Substitutions in an antibody Fv modelled against a Bacillales GNAT family acetyltransferase

A loop valine beside a proline marked one end of the site on this Bacillales acetyltransferase (GNAT) family protein, and a helix bearing leucines, alanines and a glutamate ran through it. All structures and outcomes were computed, and none was measured.

Target, possibly a single domain: MITINQVTDPQEIELLFEAYRAFYDQVPTEAARQFLHDRITQGESVALVMKDSGMPIGFVQLYPVFSSLQCQKAFILNDMYMTAAYRNKGLGEQLLQEVFRFAKAQGACYVTLETMPTNAPAKALYKKVGMVADMMQHYTKTL

Starting Fv: VH: QVQLQESGPGLVAPSQSLSITCTVSGFSLTKHIVNWVRQPPGKGLEWLGMISSQGTTYYNSALKSRLSISKDNSKSQVFLKMNSLHTDDTARYYCARVRRMYFDYWGQGTTLTVSS VL: DIVLTQSPASLSASVGETVTITCRASGNLIGELAWYQQKQGKSPQLLVYSTSDLADGVPSRFSGSGSGTQYSLKINSLQPEDFGSYYCQHEYLGKFTFGGGTKLEIK

Co-folded model of the target and the binder:
Amino acid sequence: MITINQVTDPQEIELLFEAYRAFYDQVPTEAARQFLHDRITQGESVALVMKDSGMPIGFVQLYPVFSSLQCQKAFILNDMYMTAAYRNKGLGEQLLQEVFRFAKAQGACYVTLETMPTNAPAKALYKKVGMVADMMQHYTKTL
Amino acid sequence: QVQLQESGPGLVAPSQSLSITCTVSGFSLTKHIVNWVRQPPGKGLEWLGMISSQGTTYYNSALKSRLSISKDNSKSQVFLKMNSLHTDDTARYYCARVRRMYFDYWGQGTTLTVSS
Amino acid sequence: DIVLTQSPASLSASVGETVTITCRASGNLIGELAWYQQKQGKSPQLLVYSTSDLADGVPSRFSGSGSGTQYSLKINSLQPEDFGSYYCQHEYLGKFTFGGGTKLEIK
């Protein structure tokens, strides 16, 4: 039985978060675990966990932002991870649809994310769920 | 081509210290995690510790007080030091590269015998 | 800490048979389990990662499966080169854990 709920105890997704970071060649650290804990417990992020019969199998982490032009809340979908055994079963699409429902219920006017231009599978999924590529350029200064 | 190769003293007396070197090629220690694993004769694999790309170390809790892992990125070398050796530290010692959450490449191992 | 329990500890089989080795975990691994093969006198080699993904060069007669706390490695149509020891492995917060191993011997 698949369920998707907001995470209130960061421990529910600690292993998923570690696996997510490891997928991007990031080392496991106590600082990373504390980071996840602090973002959730301080209300700086909103995480949803997908479970199969009570067992965590995937998560998303949203960062609240605001649209000054629409004067409304919005979210950045910053992290998304599904365990390998549960990929290619339509569950990623189901998780994204729940993100949109949750964000709308929270009064958000949009959900945005970034992906590499060369990531065709991810772009196909985002298009399938109704997301539209925008024309904005991103500038970064390393400090 | 990725390679790891261990070298060590072979035979060491009890109460002495072990120093084993893992020399790597085909990848950068600044981008990959390396682990140490040992295998006593006829026994299973036992994880000893890791050193991250950034130099962070984690150790097997049972052995932590006797272990030290360090590296020299410019020489492509990872070092395992173990103090206060006992005869039950006799084993084959491996270094292995981590990818994500698993070991994708292993060295051939070097045997340490702790005997008087 | 997660404990991995492999069974059987040893197994005898003939060339051409199909065998299954199991790894039971003391907690949910979220499908992050690897399998290694170690031939007599050689280093371990990665066979399977993330439960079911075959490492490069591993024949398709090997397959991994499982979820949660229960995982299996299946070897279809055993070949002479498949005899040796097999280990499961998991990682959490920088600490790695191996199963106790399964020795696969020729009957």
């Amino acid at each position: 039985m698949i369920t998707i709920n907001q995470v209130t105890d960061p421990q529910e997704i600690e292993l998923l978060f570690e696996a997510y970071r490891a997928f991007y060649d990031q080392v496991p650290t106590e600082a990373a675990r504390q980071f996840l804990h602090d973002r959730i417990t301080q209300g700086e992020s909103v995480a949803l966990v997908m479970k199969d019969s009570g067992m965590p199998i995937g998560f998303v982490q949203l960062y609240p932002v605001f649209s000054s032009l629409q004067c409304q809340k919005a979210f950045i979908l910053n992290d998304m991870y599904m365990t390998a055994a549960y990929r290619n079963k339509g569950l990623g699409e189901q998780l994204l649809q729940e993100v949109f429902r949750f964000a709308k219920a929270q009064g958000a006017c949009y959900v945005t994310l970034e992906t590499m231009p060369t990531n065709a599978p991810a772009k196909a999924l985002y298009k399938k769920v109704g997301m539209v590529a925008d024309m904005m350029q991103h500038y970064t200064k390393t400090l | 081509q990725v390679q790891l190769q261990e070298s060590g003293p072979g035979l060491v007396a009890p109460s002495q210290s072990l120093s084993i070197t893992c020399t790597v090629s085909g990848f950068s220690l600044t981008k990959h995690i390396v682990n140490w694993v040992r295998q006593p004769p006829g026994k299973g694999l036992e994880w000893l510790g890791m050193i991250s790309s950034q130099g962070t170390t984690y150790y097997n809790s049972a052995l932590k007080s006797r272990l030290s892992i360090s590296k020299d990125n410019s020489k492509s070398q990872v070092f395992l030091k173990m103090n206060s050796l006992h005869t039950d530290d006799t084993a084959r010692y491996y270094c292995a590269r981590v990818r994500r959450m698993y070991f994708d490449y292993w060295g051939q191992g070097t045997t340490l015998t702790v005997s008087s | 800490d997660i404990v991995l329990t492999q069974s059987p500890a040893s197994l005898s089989a003939s060339v051409g048979e199909t065998v299954t080795i199991t790894c039971r975990a003391s907690g949910n691994l979220i499908g992050e389990l690897a399998w290694y093969q170690q031939k007599q006198g050689k280093s371990p080699q990665l066979l399977v990662y993330s439960t079911s993904d075959l490492a490069d060069g591993v024949p398709s007669r090997f397959s991994g499966s499982g979820s949660g706390t229960q995982y299996s490695l299946k070897i279809n149509s055993l070949q002479p080169e498949d005899f040796g020891s097999y280990y499961c492995q998991h990682e959490y917060l920088g600490k790695f854990t191996f199963g106790g191993g399964t020795k696969l011997e020729i009957k």

Numbering runs sequentially along each chain, and residues without a VH or VL label belong to the target. Initially, VH CDR-H2 met the Val27 loop and CDR-H3 lay against Ala19, Ala22 and Phe23, while the VL loops covered Leu15, Glu18 and Tyr81. Each round was compared with the baseline, the best design up to that point.

Round 1 combined VH Y102R in CDR-H3 with VL E91Y in CDR-L3. VH Tyr102 had no lasting target contact, and VL Glu91 sat near the like-charged Glu18. The modelled interaction got stronger, and both substitutions were kept. In a shifted pose, VL Tyr91 rested on Ala22 and VH gained contacts with Asp25 and Val27, although some VL contacts with the helix lapsed. Relief of charge repulsion probably helped, but a contribution from the non-contacting VH Arg102 could not be excluded.

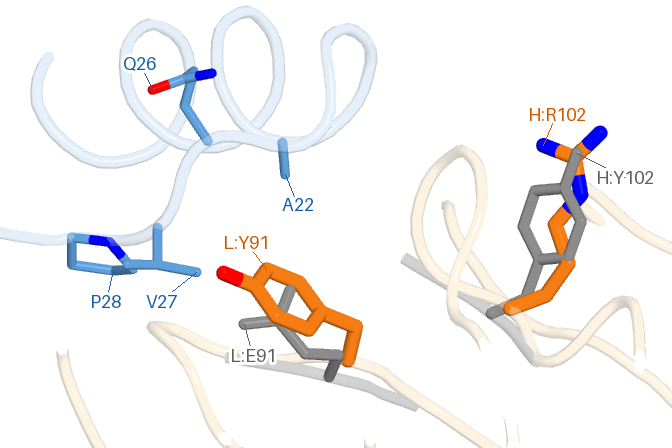
VL E91Y and VH Y102R near Ala22, Val27 and Pro28, with the old binder laid onto the new pose; old side chains are gray, new ones orange and target residues blue. The close-ups each come from a single predicted structure, whose polar contacts are dashed; the text counts only contacts that most of the models share.

Round 2 paired VH S52K in CDR-H2 with VL G31R in CDR-L1. The serine had lain against Val27, and the glycine had grazed Ala84. The variant was predicted to bind far worse. It could not be placed reliably, perhaps because one or both long, charged side chains crowded these nonpolar residues.

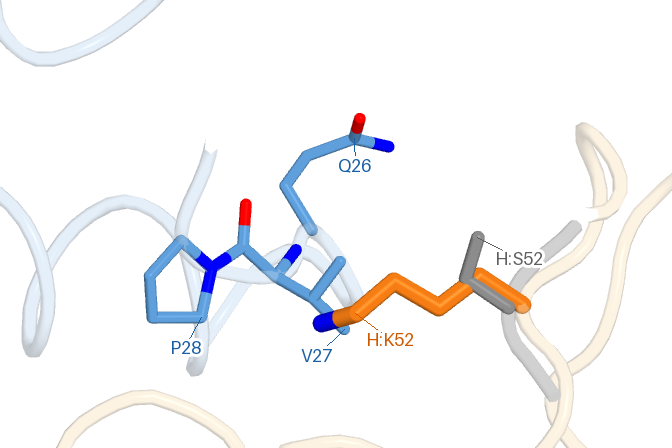
VH S52K near Gln26, Val27 and Pro28, with the variant laid onto the baseline pose.

In round 3, VH S52T altered the same Val27 contact, while VL L93Y replaced a CDR-L3 leucine touching Leu15, Glu18 and Pro28. The modelled interaction became much weaker. No dependable pose emerged, and added bulk at either position may have been responsible.

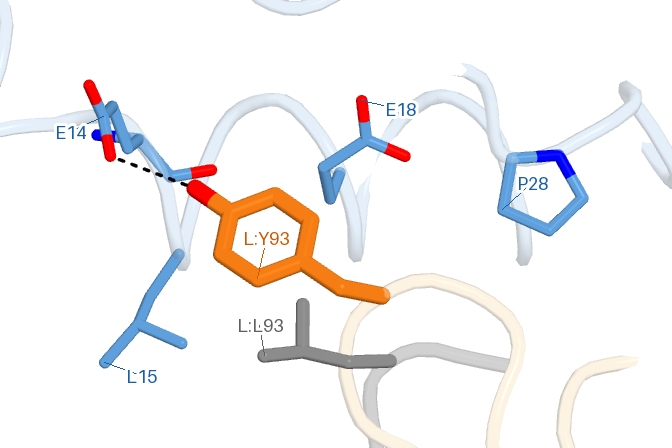
VL L93Y with Glu14, Leu15, Glu18 and Pro28.

Round 4 changed that leucine by VL L93I and added VL S50Q in CDR-L2, where the serine had skimmed Arg87. Predicted binding was essentially unchanged, so the baseline stood. VL Ile93 retained Leu15 and Pro28, as suited a similar aliphatic side chain, while VL Gln50 only brushed Phe23.

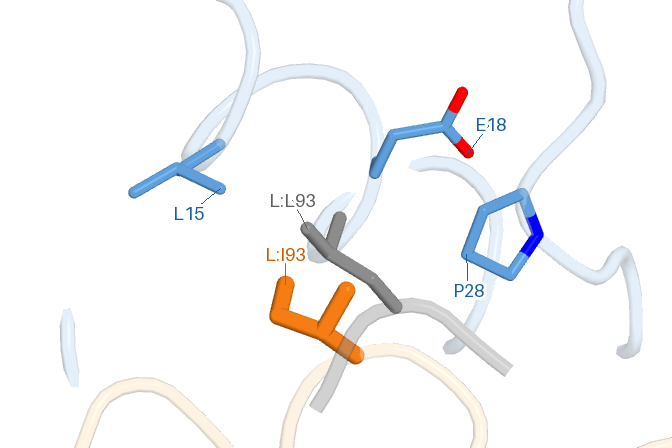
VL L93I with Leu15, Glu18 and Pro28.

Round 5 introduced VH M50R and VL Y92F, at residues that had rested on Val27 and Leu15, respectively. This design was predicted to bind much worse. VH Arg50 still reached Val27, but VL Phe92 had no persistent contact. Either a charge beside the valine or the lost Leu15 contact could have been costly.

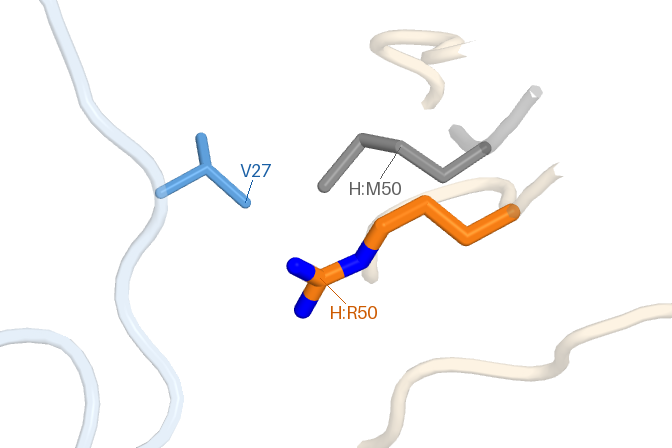
VH M50R with Val27.

Round 6 tested VL E32R alone, replacing a CDR-L1 glutamate that formed a salt bridge with Arg87. The modelled interaction weakened sharply. The complex had no trustworthy pose, plausibly because charge reversal turned attraction to Arg87 into repulsion.

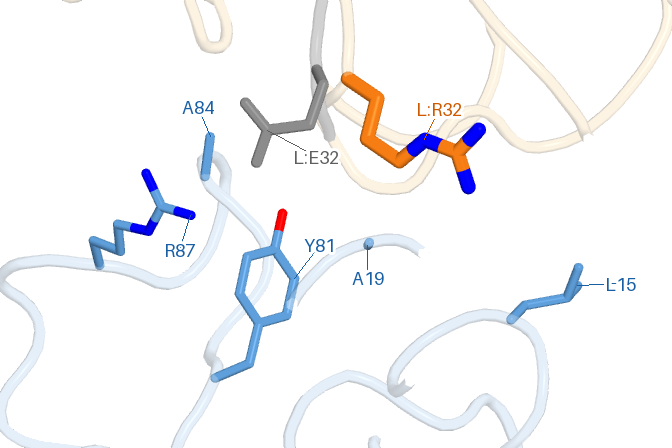
VL E32R near Leu15, Ala19, Tyr81, Ala84 and Arg87, with the variant laid onto the baseline pose.

Round 7 made VH V98A and VL G94P, where the original residues had only grazed Asp25 and Pro28, respectively. Predicted binding stayed level, and neither was adopted. VL Pro94 settled against Pro28 and VH Met101 reached Tyr81, but VH Met50 lost its hold on Val27, so the changes may have cancelled.

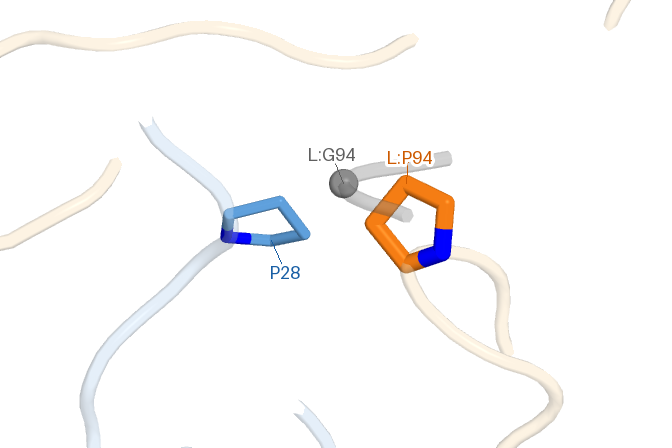
VL G94P with Pro28.

In round 8, VL N28Y in CDR-L1 accompanied VL T51V in CDR-L2. The asparagine had been in slight contact with Met55, and the threonine with Ala84. The pair was predicted to bind better and entered the baseline. VL Tyr28 lay against Met55, VL Val51 covered Ala84 and Ala85, and VL Ser50 gained a hydrogen bond to Arg87. Both new side chains probably buried more nonpolar surface, though their effects were not separated.

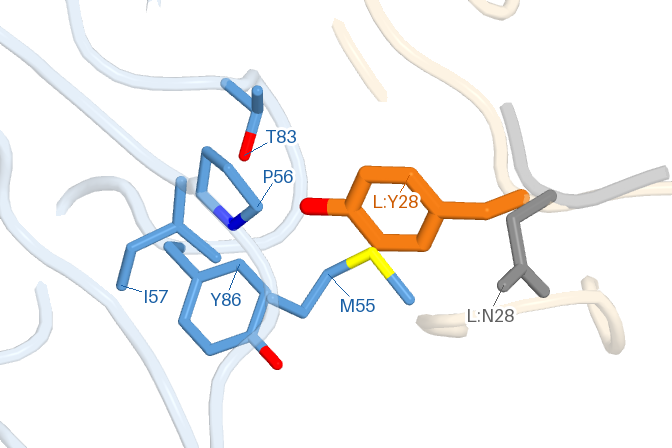
VL N28Y with Met55, Pro56, Ile57, Thr83 and Tyr86.

Round 9 combined VH H32N, at a CDR-H1 position without stable target contact, with VH Y58F in CDR-H2. The tyrosine had touched Val27 and Pro28 and hydrogen-bonded to the Pro28 backbone. The modelled interaction strengthened, and both were carried forward. VH Phe58 kept the nonpolar contacts, VH Asn32 stayed off the target, and VL Ile30 gained a backbone hydrogen bond to Tyr81. The hydroxyl appeared dispensable, but the source of the gain was unclear.

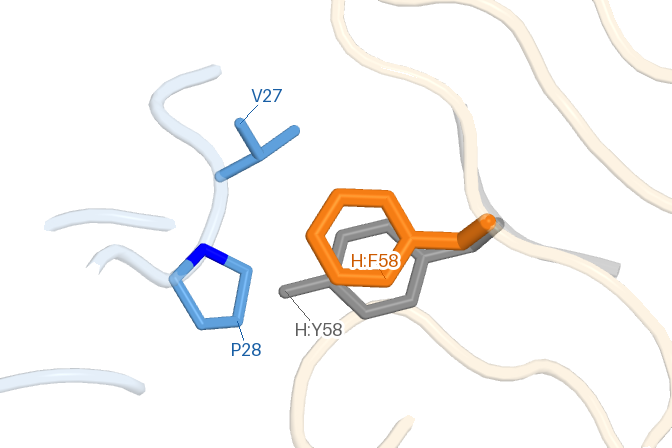
VH Y58F with Val27 and Pro28.

Round 10 replaced that ring on Val27 and Pro28 by VH F58D, alongside VH M101L at a CDR-H3 residue touching Ala22 and Phe23. Predicted binding hardly moved, and the baseline was retained. VH Asp58 disengaged, whereas VH Leu101 preserved the methionine's contacts. A renewed VL Glu32 salt bridge to Arg87 and a VL Tyr91 hydrogen bond to Glu18 may have offset the loss.

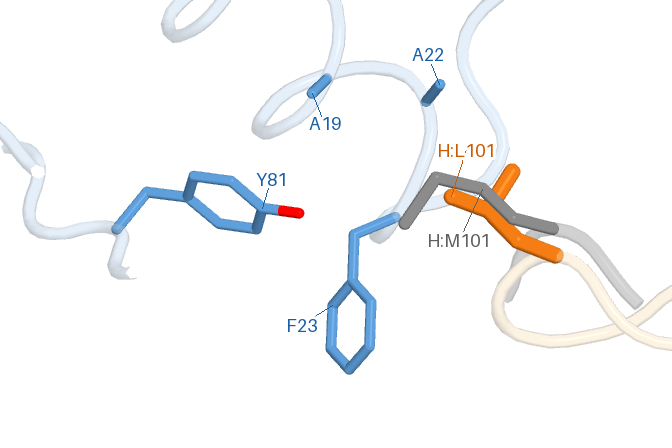
VH M101L with Ala19, Ala22, Phe23 and Tyr81.

Round 11 brought together VH T56I and VL Y91I, whose predecessors had contacted Val27 and Ala22, respectively. The variant was predicted to bind worse. VH Ile56 remained on Val27, but VL Ile91 lost steady contact with the target. The shorter side chain probably could not span the gap, and new VL Tyr92 contacts with the helix did not appear to compensate.

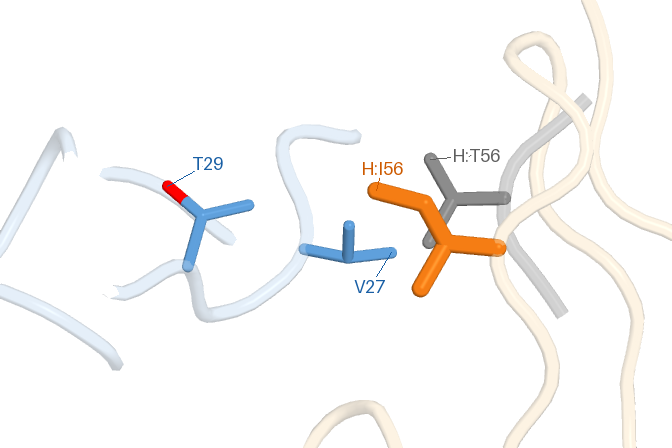
VH T56I with Val27 and Thr29.

Round 12 tested VL F96W, at a CDR-L3 position with no sustained target contact. The modelled interaction got weaker. The tryptophan made no steady contact either, which left the result unexplained, although its larger ring might have disturbed neighbouring loops.

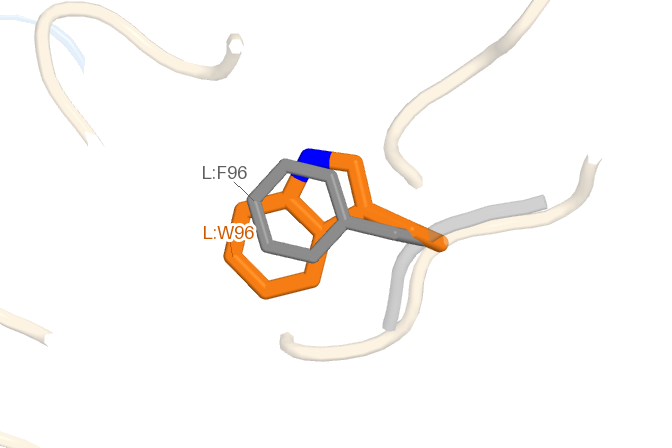
VL F96W, with no target residue close enough to be drawn.

In round 13, VH S52D altered the serine on Val27, and VL Y91N the tyrosine on Ala22. The result was predicted to bind far worse. VH Asp52 still met Val27, but VL Asn91 scarcely reached Ala22, and VL Tyr92 and VL Leu93 shed contacts. Loosening of CDR-L3 or a charge against the valine could each have contributed.

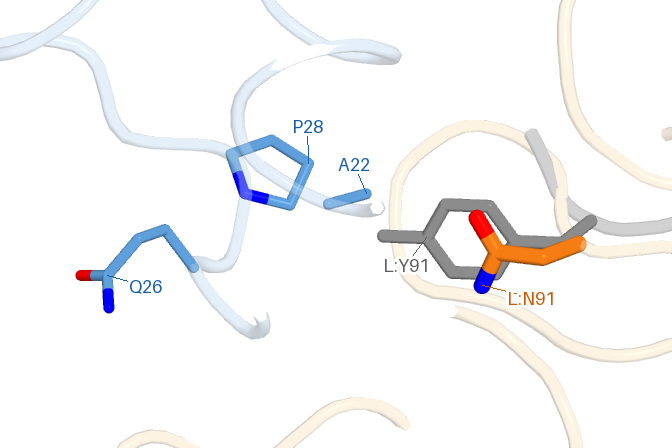
VL Y91N with Ala22, Gln26 and Pro28.

Round 14 paired VL L29E, at a CDR-L1 leucine grazing Thr83, with VL L93N, at the leucine on Leu15, Glu18 and Pro28. The modelled interaction was about as strong as before, and neither was kept. Both new residues touched the target only lightly. Gains between VL Tyr91 and Glu18, and between VL Glu32 and Arg87, may have balanced the lost packing.

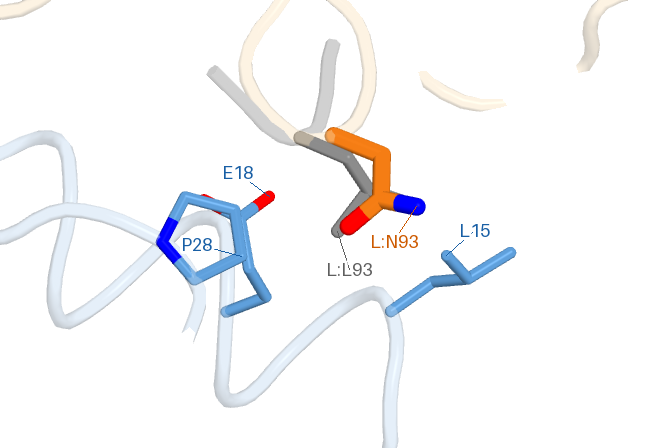
VL L93N with Leu15, Glu18 and Pro28.

Round 15 applied VL Y28I and VL Y91I to the tyrosines on Met55 and Ala22. The modelled interaction was greatly weakened. VL Ile28 still touched Met55, while VL Ile91 again lacked a stable contact. The drop exceeded that in round 11, suggesting that the ring at VL position 28 also mattered, although the accompanying substitutions differed.

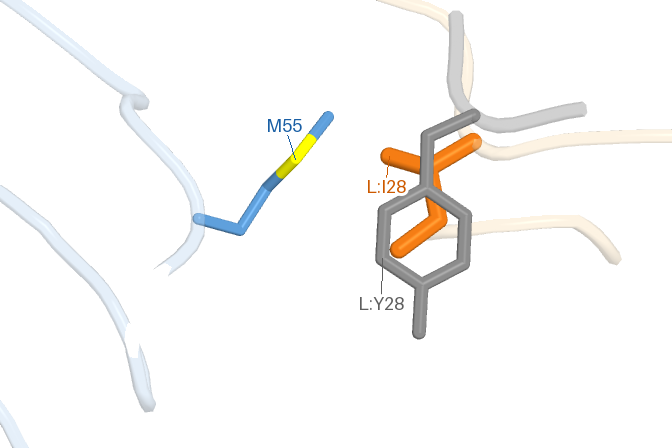
VL Y28I with Met55.

Round 16 introduced VH M50W and VL G31I, at residues then making marginal contact with Val27 and Tyr81, respectively. Predicted binding was little changed, and the baseline held. VL Ile31 reached Leu15, while VH Trp50 took over Val27 and Pro28 from VH Phe58. One ring seemed to substitute for another without adding coverage.

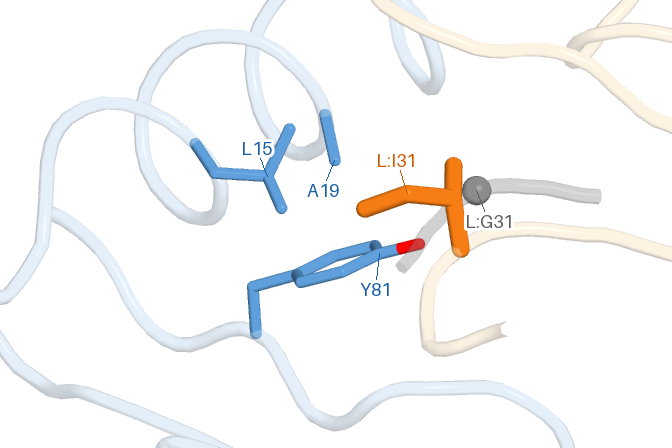
VL G31I with Leu15, Ala19 and Tyr81.

Round 17 tested VL F96Y, again replacing the phenylalanine that stood clear of the target. The variant was predicted to bind better and became the baseline. VL Tyr96 had no steady contact itself, but VL Tyr91 now lay against Glu18 and hydrogen-bonded to it, while VL Leu93 left Pro28. The effect was probably indirect, with a hydroxyl perhaps adjusting CDR-L3 where the bulkier tryptophan had not fitted.

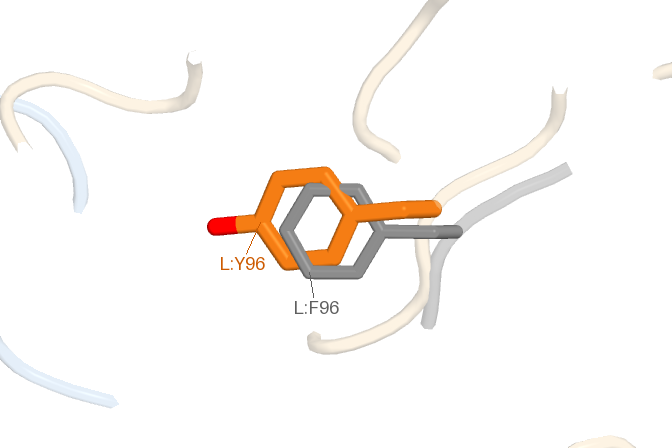
VL F96Y, with no target residue near enough to be drawn.

This design was the best overall and was predicted to bind far better than the start, with a confidently modelled interface. It carried VH H32N, Y58F and Y102R, and VL N28Y, T51V, E91Y and F96Y.

Final Fv: VH: QVQLQESGPGLVAPSQSLSITCTVSGFSLTKNIVNWVRQPPGKGLEWLGMISSQGTTFYNSALKSRLSISKDNSKSQVFLKMNSLHTDDTARYYCARVRRMRFDYWGQGTTLTVSS VL: DIVLTQSPASLSASVGETVTITCRASGYLIGELAWYQQKQGKSPQLLVYSVSDLADGVPSRFSGSGSGTQYSLKINSLQPEDFGSYYCQHYYLGKYTFGGGTKLEIK

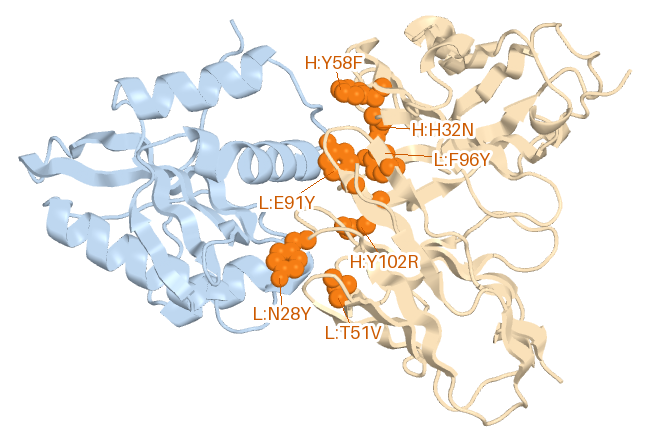
The whole final complex, with the target pale blue, the binder pale orange and side chains differing from the start as orange spheres.

Overall, the predictions favored nonpolar coverage of the site with a few matched polar contacts. Their preferred arrangement placed VL Tyr91 against Ala22 and Glu18, VL Tyr28 on Met55, VL Val51 on Ala84 and Ala85, and VL Ile30 and VL Tyr92 on Leu15. Methionine or leucine at VH 101 suited Ala22 and Phe23. The Val27 loop was covered by a small serine at VH 52 and a ring at VH 58, though that ring could be spared in some combinations. Behind the interface, VL 96 favored tyrosine over phenylalanine, and both over tryptophan.

The clearest changes to avoid were arginine at VL 32, facing Arg87, and tryptophan at VL 96. Evidence from paired substitutions also argued against an acidic or shorter residue at VL 91, any of the tested replacements for VH Ser52, and arginine at VH 50 beside Val27.